Sequence changes in a helical minibinder against a DUF2383 protein

The starting design is an 89-residue minibinder that sits with its second and third helices against a helical face of a DUF2383 domain-containing protein from Desulfonatronospira. All structures here are computer models of the two proteins together, and all binding outcomes are predictions drawn from them, not measurements.

Target sequence: MSLKNFGGVLDYAIAMEKQDGGFIQQAMNNPDMQDCSELLQALAKENLKNAKNLARARQENISEMILEPVQGLEEKSYQLSQPDAEGISRPEIMQLLQRMEERAQQFYTDAAEKIRPVSDVFSTFQKLAKKRKARIEKLNPVLEN

Starting binder sequence: HIYFIFKKIYRIILNILLAGLDSGEPKNGARSARRILKASMKDMKSKASSGKSEDELDEFEDEMDDIIDEYEDSDDEDDIKALLNSLLA

Structure prediction before any mutation:
Amino acid sequence: MSLKNFGGVLDYAIAMEKQDGGFIQQAMNNPDMQDCSELLQALAKENLKNAKNLARARQENISEMILEPVQGLEEKSYQLSQPDAEGISRPEIMQLLQRMEERAQQFYTDAAEKIRPVSDVFSTFQKLAKKRKARIEKLNPVLEN
Amino acid sequence: HIYFIFKKIYRIILNILLAGLDSGEPKNGARSARRILKASMKDMKSKASSGKSEDELDEFEDEMDDIIDEYEDSDDEDDIKALLNSLLA
Repeated sequence: MSLKNFGGVLDYAIAMEKQDGGFIQQAMNNPDMQDCSELLQALAKENLKNAKNLARARQENISEMILEPVQGLEEKSYQLSQPDAEGISRPEIMQLLQRMEERAQQFYTDAAEKIRPVSDVFSTFQKLAKKRKARIEKLNPVLEN
Repeated sequence: HIYFIFKKIYRIILNILLAGLDSGEPKNGARSARRILKASMKDMKSKASSGKSEDELDEFEDEMDDIIDEYEDSDDEDDIKALLNSLLA
């Protein structure tokens, strides 16, 4: 996905939300994560809703704005390797969940600033950055086990 | 105060959705409801004096988006119409 135009930024956001939701769903299947299942289910459901809302925003901007140039975003700054959560330890899962949320918070913060001249969608990205910060805060107590 | 404004927007959105069902154009109803919701939230955010008020607006917007999503995804027009009328009562 190219972070060099508005459509590419939206596509990355949609894919990131789906990927993050999928990792959380895998983590819920790990027996060591049963005490967090309600929290993880709520977070995964939010990821699916975010992906749906972003897909709608992309469809609504399919006109000439999708090709608008965006500068200052590098895809490699936001890439995250996520192994199968069923096959790794709880401390590894928790570390990856934290990195996942921090990556997403940083992406939405950076992307909001870069798309502000192009689209009102920047305010949606700001909202999503705040949601990711709140998710990190919900995870912190569980991380300290 | 902010709950009074939420109640007014809530009722406007539900009536737009019902009008869409009554006209046989539910997708147009959903699109109109989302447009009004987005405009209302943008206006209220421009007037918000604190981050707490902005968080309440974001939560309200999420709740309304959930209702519009359920409306649009429903394959049973009678059930969704009954739900909307119940929410307006």

The target's face is rich in positive charge, and the binder's third helix meets it with a run of acidic side chains. Binder E54, D55 and D58 form salt bridges with target K130, and D58 also lies against target K127. Binder E61 pairs with K127, while binder D62 pairs with target K127 and K131 and has a backbone hydrogen bond with target K49. Further along, binder D66, D69 and D73 pair with target K49, R56 and K52, respectively. On the second helix, binder K42 bridges to target D120, and binder R34 rests against target R56, close to its like charge.

Each mutant changes the binder and is compared with the parent sequence, meaning the best design up to that point.

After D69N, the interface is plausibly as stable as before. The aspartate's salt bridge with target R56 gives way to hydrogen bonds from asparagine to target N53 and R56. Binder E72 picks up a salt bridge with R56, while binder D62 loses its backbone hydrogen bond with target K49. A neutral polar side chain seems sufficient here, perhaps because it can still hydrogen bond to the arginine. The change is not kept.

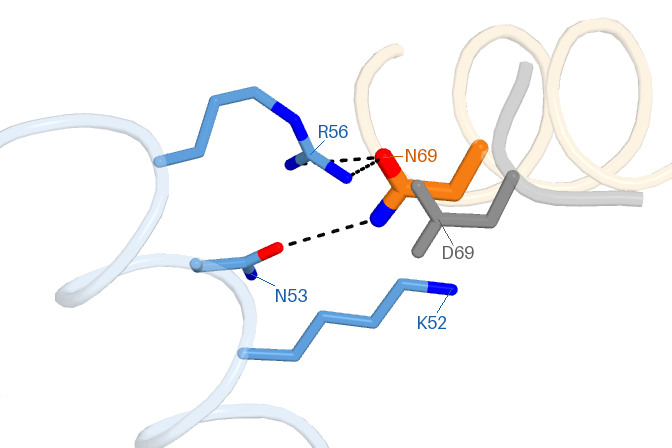
D69N is shown with target K52, N53 and R56; in the close-ups, the old side chain is gray, the new one orange and the target's residues blue. Only one of the repeated predictions is pictured each time, with dashes for its possible hydrogen bonds; some don't hold up in repeat predictions, and the text doesn't count them.

For D73Y, the prediction is essentially no change in affinity. At this end of the third helix, the salt bridge with target K52 disappears and the tyrosine only grazes target R56. Either that bridge contributes little in this parent or the large ring makes up for it in a way the contacts do not show. D73 stays.

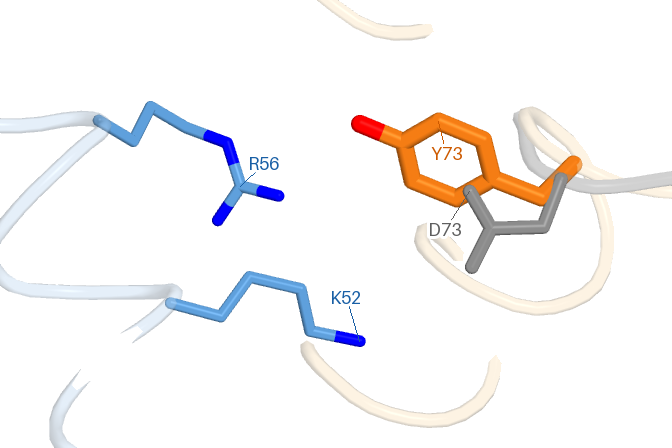
D73Y is shown with target K52 and R56.

R34K is likely a setback. The original arginine on the second helix lies against target R56 despite their shared charge, and with lysine the model finds no reliable placement for the binder. One possible reading is that lysine keeps the repulsion while giving up the flat guanidinium group that lets arginines stack. The parent sequence stands.

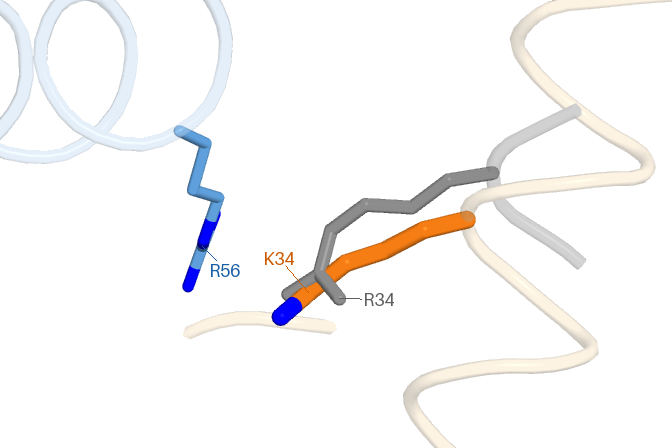
R34K is shown with target R56.

The binder with M64I and D69N is predicted to be comparable to the parent sequence. Position 64, in the third helix, makes no lasting contact with the target as either methionine or isoleucine. N69 again trades the salt bridge with target R56 for a hydrogen bond, and binder D62 again loses its backbone bond with target K49. Since D69N alone is also neutral, M64I appears to add little. Neither is carried forward.

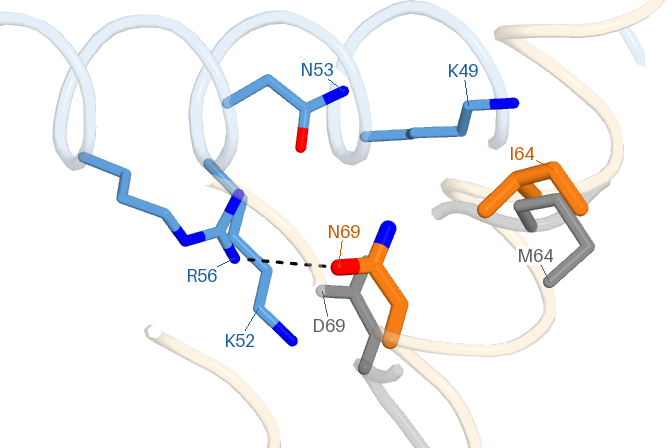
M64I and D69N are shown with target K49, K52, N53 and R56.

As a variant of the parent sequence, E61Y is a weaker predicted binder. The glutamate pairs with target K127 from the middle of the acidic run, and with tyrosine the modeled binding position becomes uncertain. A bulky, neutral ring probably cannot replace a carboxylate beside this lysine, so E61 is retained.

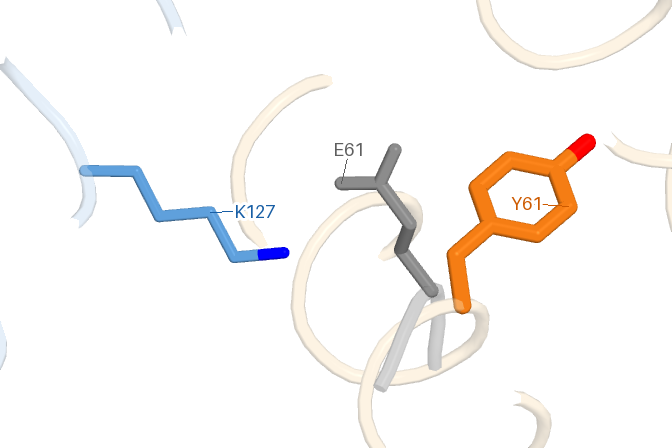
E61Y is shown with target K127.

One would expect the R34S mutant to bind the target more tightly than the parent sequence. Where arginine pressed against target R56, the small serine only brushes target N53 and R56. Other residues of the second helix now engage: binder R31 lies against target Q59, and binder R35 meets target E60 and forms a salt bridge with it. Removing a long, positive side chain from beside R56 plausibly lets this helix settle, a relief that lysine would not offer. R34S becomes part of the parent sequence.

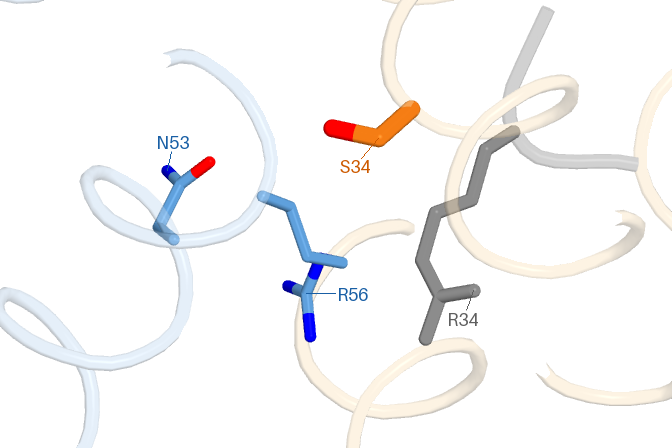
R34S is shown with target N53 and R56.

With G51E, the interface is plausibly no more or less stable than before. Neither glycine nor glutamate at this third-helix position holds a contact with the target. Glutamate generally favors a helix more than glycine does and complements the target's positive charge, but neither property yields a visible benefit here. The change is dropped.

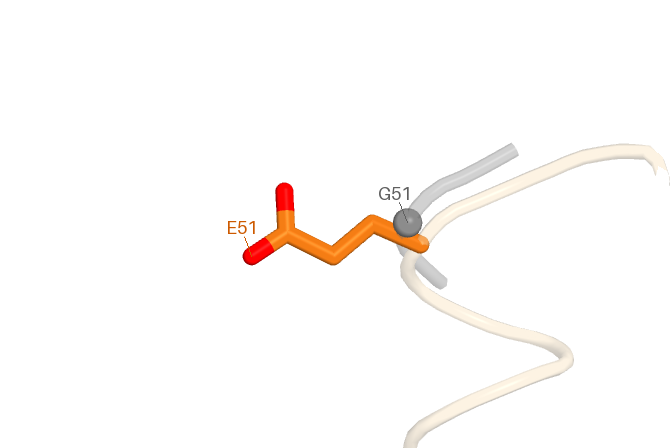
G51E is shown, with no target residue near enough to be drawn.

The predicted outcome of K38R is a gain of affinity. In the parent sequence, this second-helix lysine hydrogen bonds to target N53 and lies against target T124. Arginine instead forms a salt bridge with target E60 and fits against target D120 and V121, while binder R35 gives up its own bridge to E60. The longer reach and broader charged group of arginine seem to suit this acidic patch on an otherwise basic face. K38R joins R34S in the parent sequence.

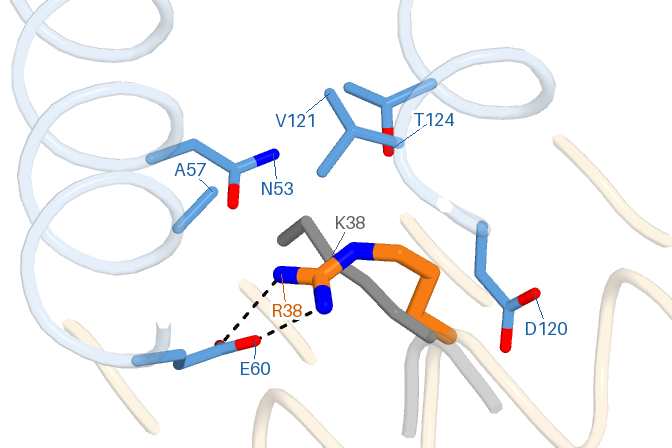
K38R is shown with target N53, A57, E60, D120, V121 and T124.

L57V is likely a step backward, although neither side chain at this third-helix position has a persistent contact with the target. The differences appear elsewhere. Binder R38 leaves target V121 and approaches the like charge of target R56, binder R31 leaves target Q59, and binder E61 no longer lies against target K127. New hydrogen bonds from binder K45 to target S123 apparently do not compensate. Valine is shorter and less suited to helices than leucine, so it may disturb how the binder's own helices sit together. L57 stays.

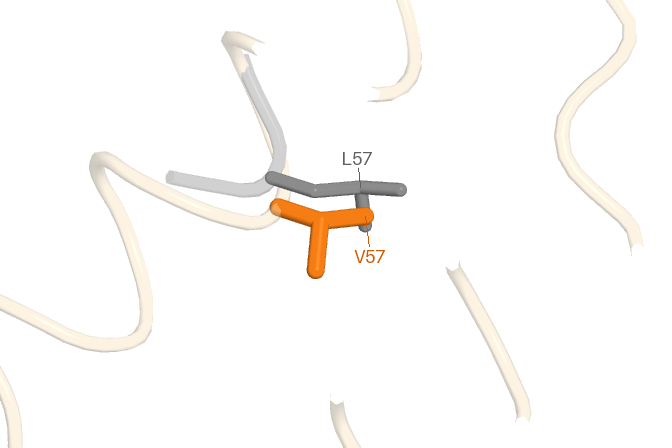
L57V is shown, with no target residue near enough to be drawn.

The binder with D62V is predicted to be far weaker than the parent sequence. The aspartate sits among the target's lysines, bridging to K127 and K131 and sharing a backbone hydrogen bond with K49. With valine, the model cannot settle on a bound arrangement. A branched hydrophobic side chain presumably leaves this cluster of positive charge without a central partner, and D62 is retained.

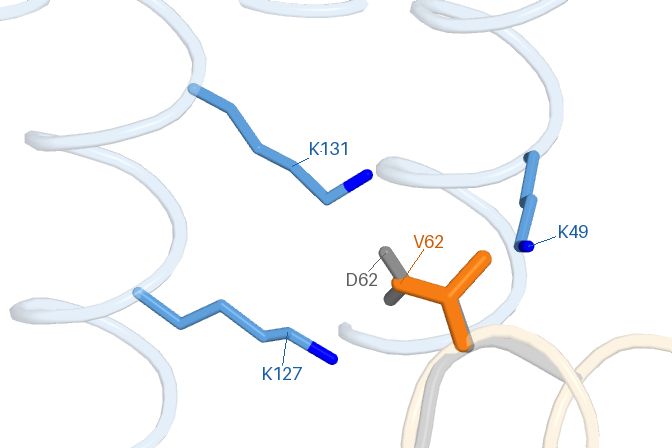
D62V, laid onto the pose of the parent sequence, is shown with target K49, K127 and K131.

D73Q makes a weaker predicted binder than the parent sequence. Glutamine keeps only a glancing contact with target K52 in place of the salt bridge. Binder D65 gains contact with target N53 and a bridge to target R56, but binder R38 moves off target V121 toward R56, and binder R31 loses target Q59. The lost charge alone is an incomplete explanation, since tyrosine was tolerated here in the starting design. The different parent or the shifted second helix may matter. The change is not kept.

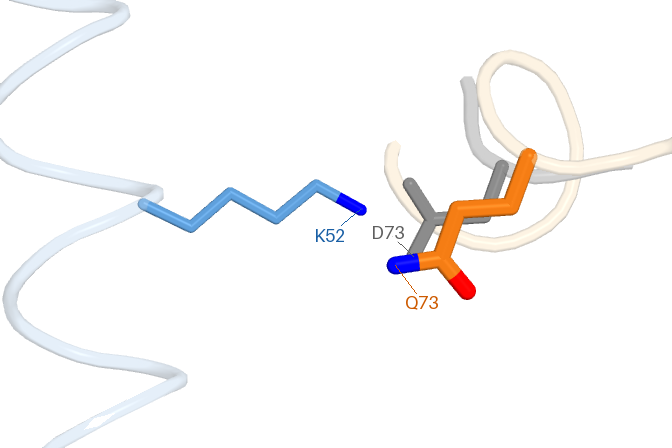
D73Q is shown with target K52.

One would expect the E54F mutant to bind more weakly than the parent sequence. In this parent the glutamate only skims target K130, and phenylalanine does the same, so the local contacts explain little. Further away, binder R38 loses its salt bridge with target E60 and nears target R56, and binder R31 parts from target Q59 and E60. Binder K45 gains a hydrogen bond to target S123, and binder D65 meets target N53. The predicted loss may again reflect a displaced second helix. E54 stays.

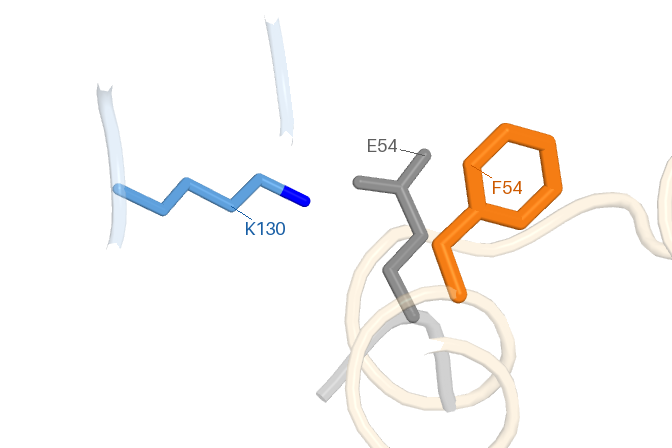
E54F is shown with target K130.

After E61L and D66E together, the interface is plausibly much less stable. In the parent sequence, E61 lies along target K127 and pairs with its charge, while D66 pairs with target K49. The mutant has no dependable modeled position. Losing the acid at 61 would agree with the E61Y result, but the longer side chain at 66 may also fit poorly, and the effects cannot be separated. Both changes are discarded.

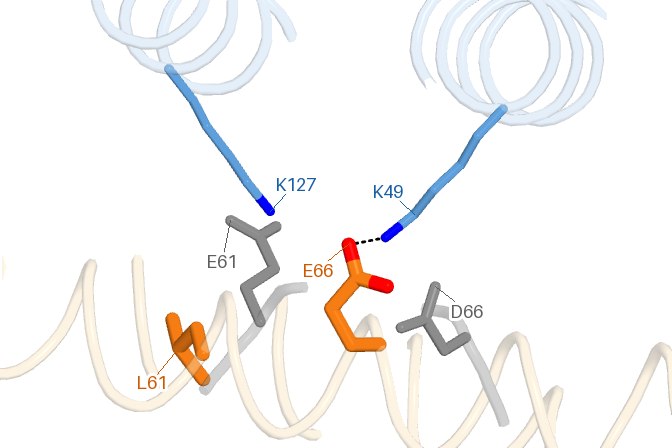
E61L and D66E are shown with target K49 and K127.

For D55Q, affinity is predicted to stay about the same. The salt bridge with target K130 goes and glutamine makes no regular contact in its place, while binder R38 gains a hydrogen bond to target T124. This bridge at the edge of the site looks dispensable, perhaps because binder D58 also serves K130. The parent sequence is unchanged.

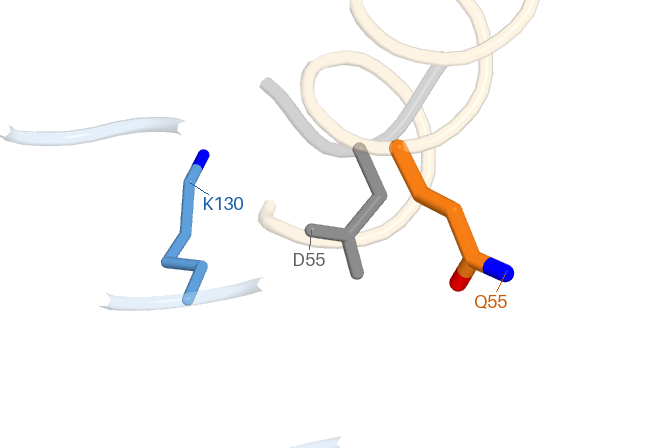
D55Q is shown with target K130.

D58A is likely a major setback. The aspartate both lies against target K127 and bridges to target K130, and with alanine the model no longer places the binder with any certainty. A methyl group supplies neither the charge nor the same contact surface. The contrast with D55Q suggests that acids near the same lysine can differ greatly in importance. D58 is retained.

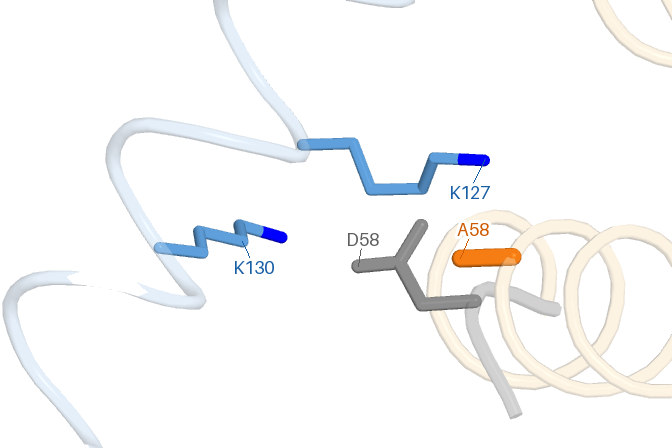
D58A is shown with target K127 and K130.

The binder carrying R31F and R35E is predicted to be much weaker than the parent sequence. On the second helix, R31 had rested against target Q59 and E60, and R35 had lightly touched E60. The mutant yields no trustworthy bound arrangement. Glutamate at 35 may repel E60, and phenylalanine at 31 may suit this polar patch poorly, but neither is tested alone. Both arginines stay.

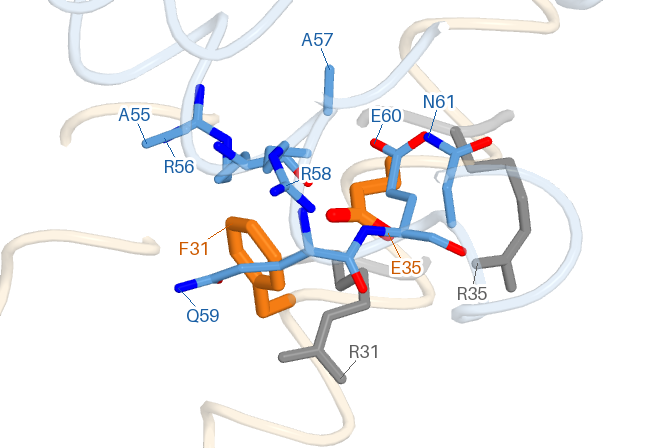
R31F and R35E, laid onto the pose of the parent sequence, are shown with the target stretch from A55 to N61, including Q59 and E60.

With K42L and D65L, the mutant is a far stronger predicted binder than the parent sequence. On the second helix, K42 had bridged to target D120 and lain against D120 and F122, whereas leucine keeps only the contact with F122. On the third, D65 had hydrogen bonded to target N53 and bridged to target K127, whereas leucine rests against N53. Binder R38 takes over the salt bridge with D120, binder S34 hydrogen bonds to N53, and binder R31 shifts from target E60 to R56. Binder E61 no longer lies along K127 but keeps its salt bridge.

The leucines may bury nonpolar surface and avoid the cost of stripping water from charged groups, while neighbors take up the polar partners. The benefit cannot be assigned to either change alone, and both are carried forward.

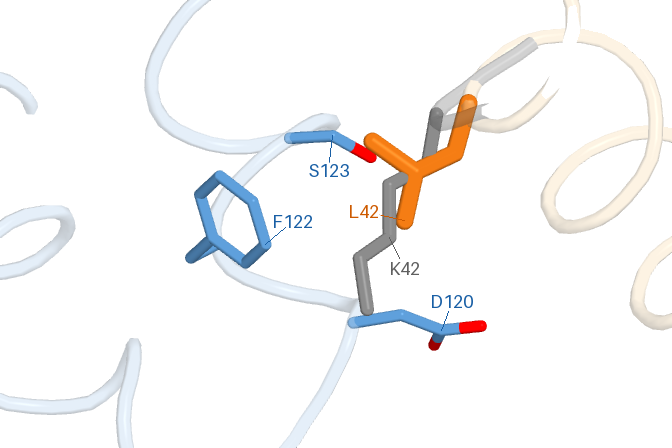
K42L is shown with target D120, F122 and S123.

This mutant is the best design overall. It carries R34S, K38R, K42L and D65L, is predicted to bind far better than the starting design, and has a confidently modeled interface.

Final binder sequence: HIYFIFKKIYRIILNILLAGLDSGEPKNGARSASRILRASMLDMKSKASSGKSEDELDEFEDEMLDIIDEYEDSDDEDDIKALLNSLLA

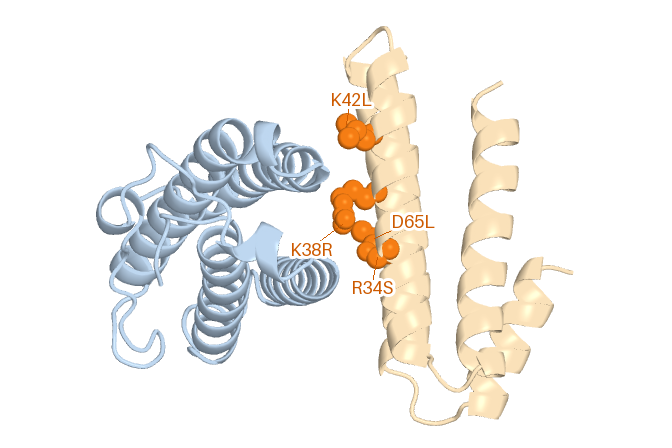
The whole final complex is shown with the target in pale blue, the binder in pale orange and the side chains that differ from the start as orange spheres.

For this target, the predictions favor an acidic third helix facing K127, K130 and K131. Binder D58 and D62 have the clearest support, followed by E61, and neutral replacements tried at these positions all fare worse. Acids at binder 66, 69, 72 and 73 complete the modeled pairing with target K49, R56 and K52. Glutamine at 55 and asparagine at 69 are tolerated, while the evidence at 73 is mixed.

On the second helix, the predictions favor a small, uncharged residue at 34 beside target N53 and R56, and arginine at 38 to reach target E60 and D120. They also favor leucines at 42 and 65, taken as a pair, against target F122 and N53. The modeled results argue against a long positive side chain at 34, phenylalanine at 54, and replacing the arginines at 31 and 35 together with an aromatic residue and an acid. They also favor keeping binder L57, which appears to support the interface without steadily touching the target.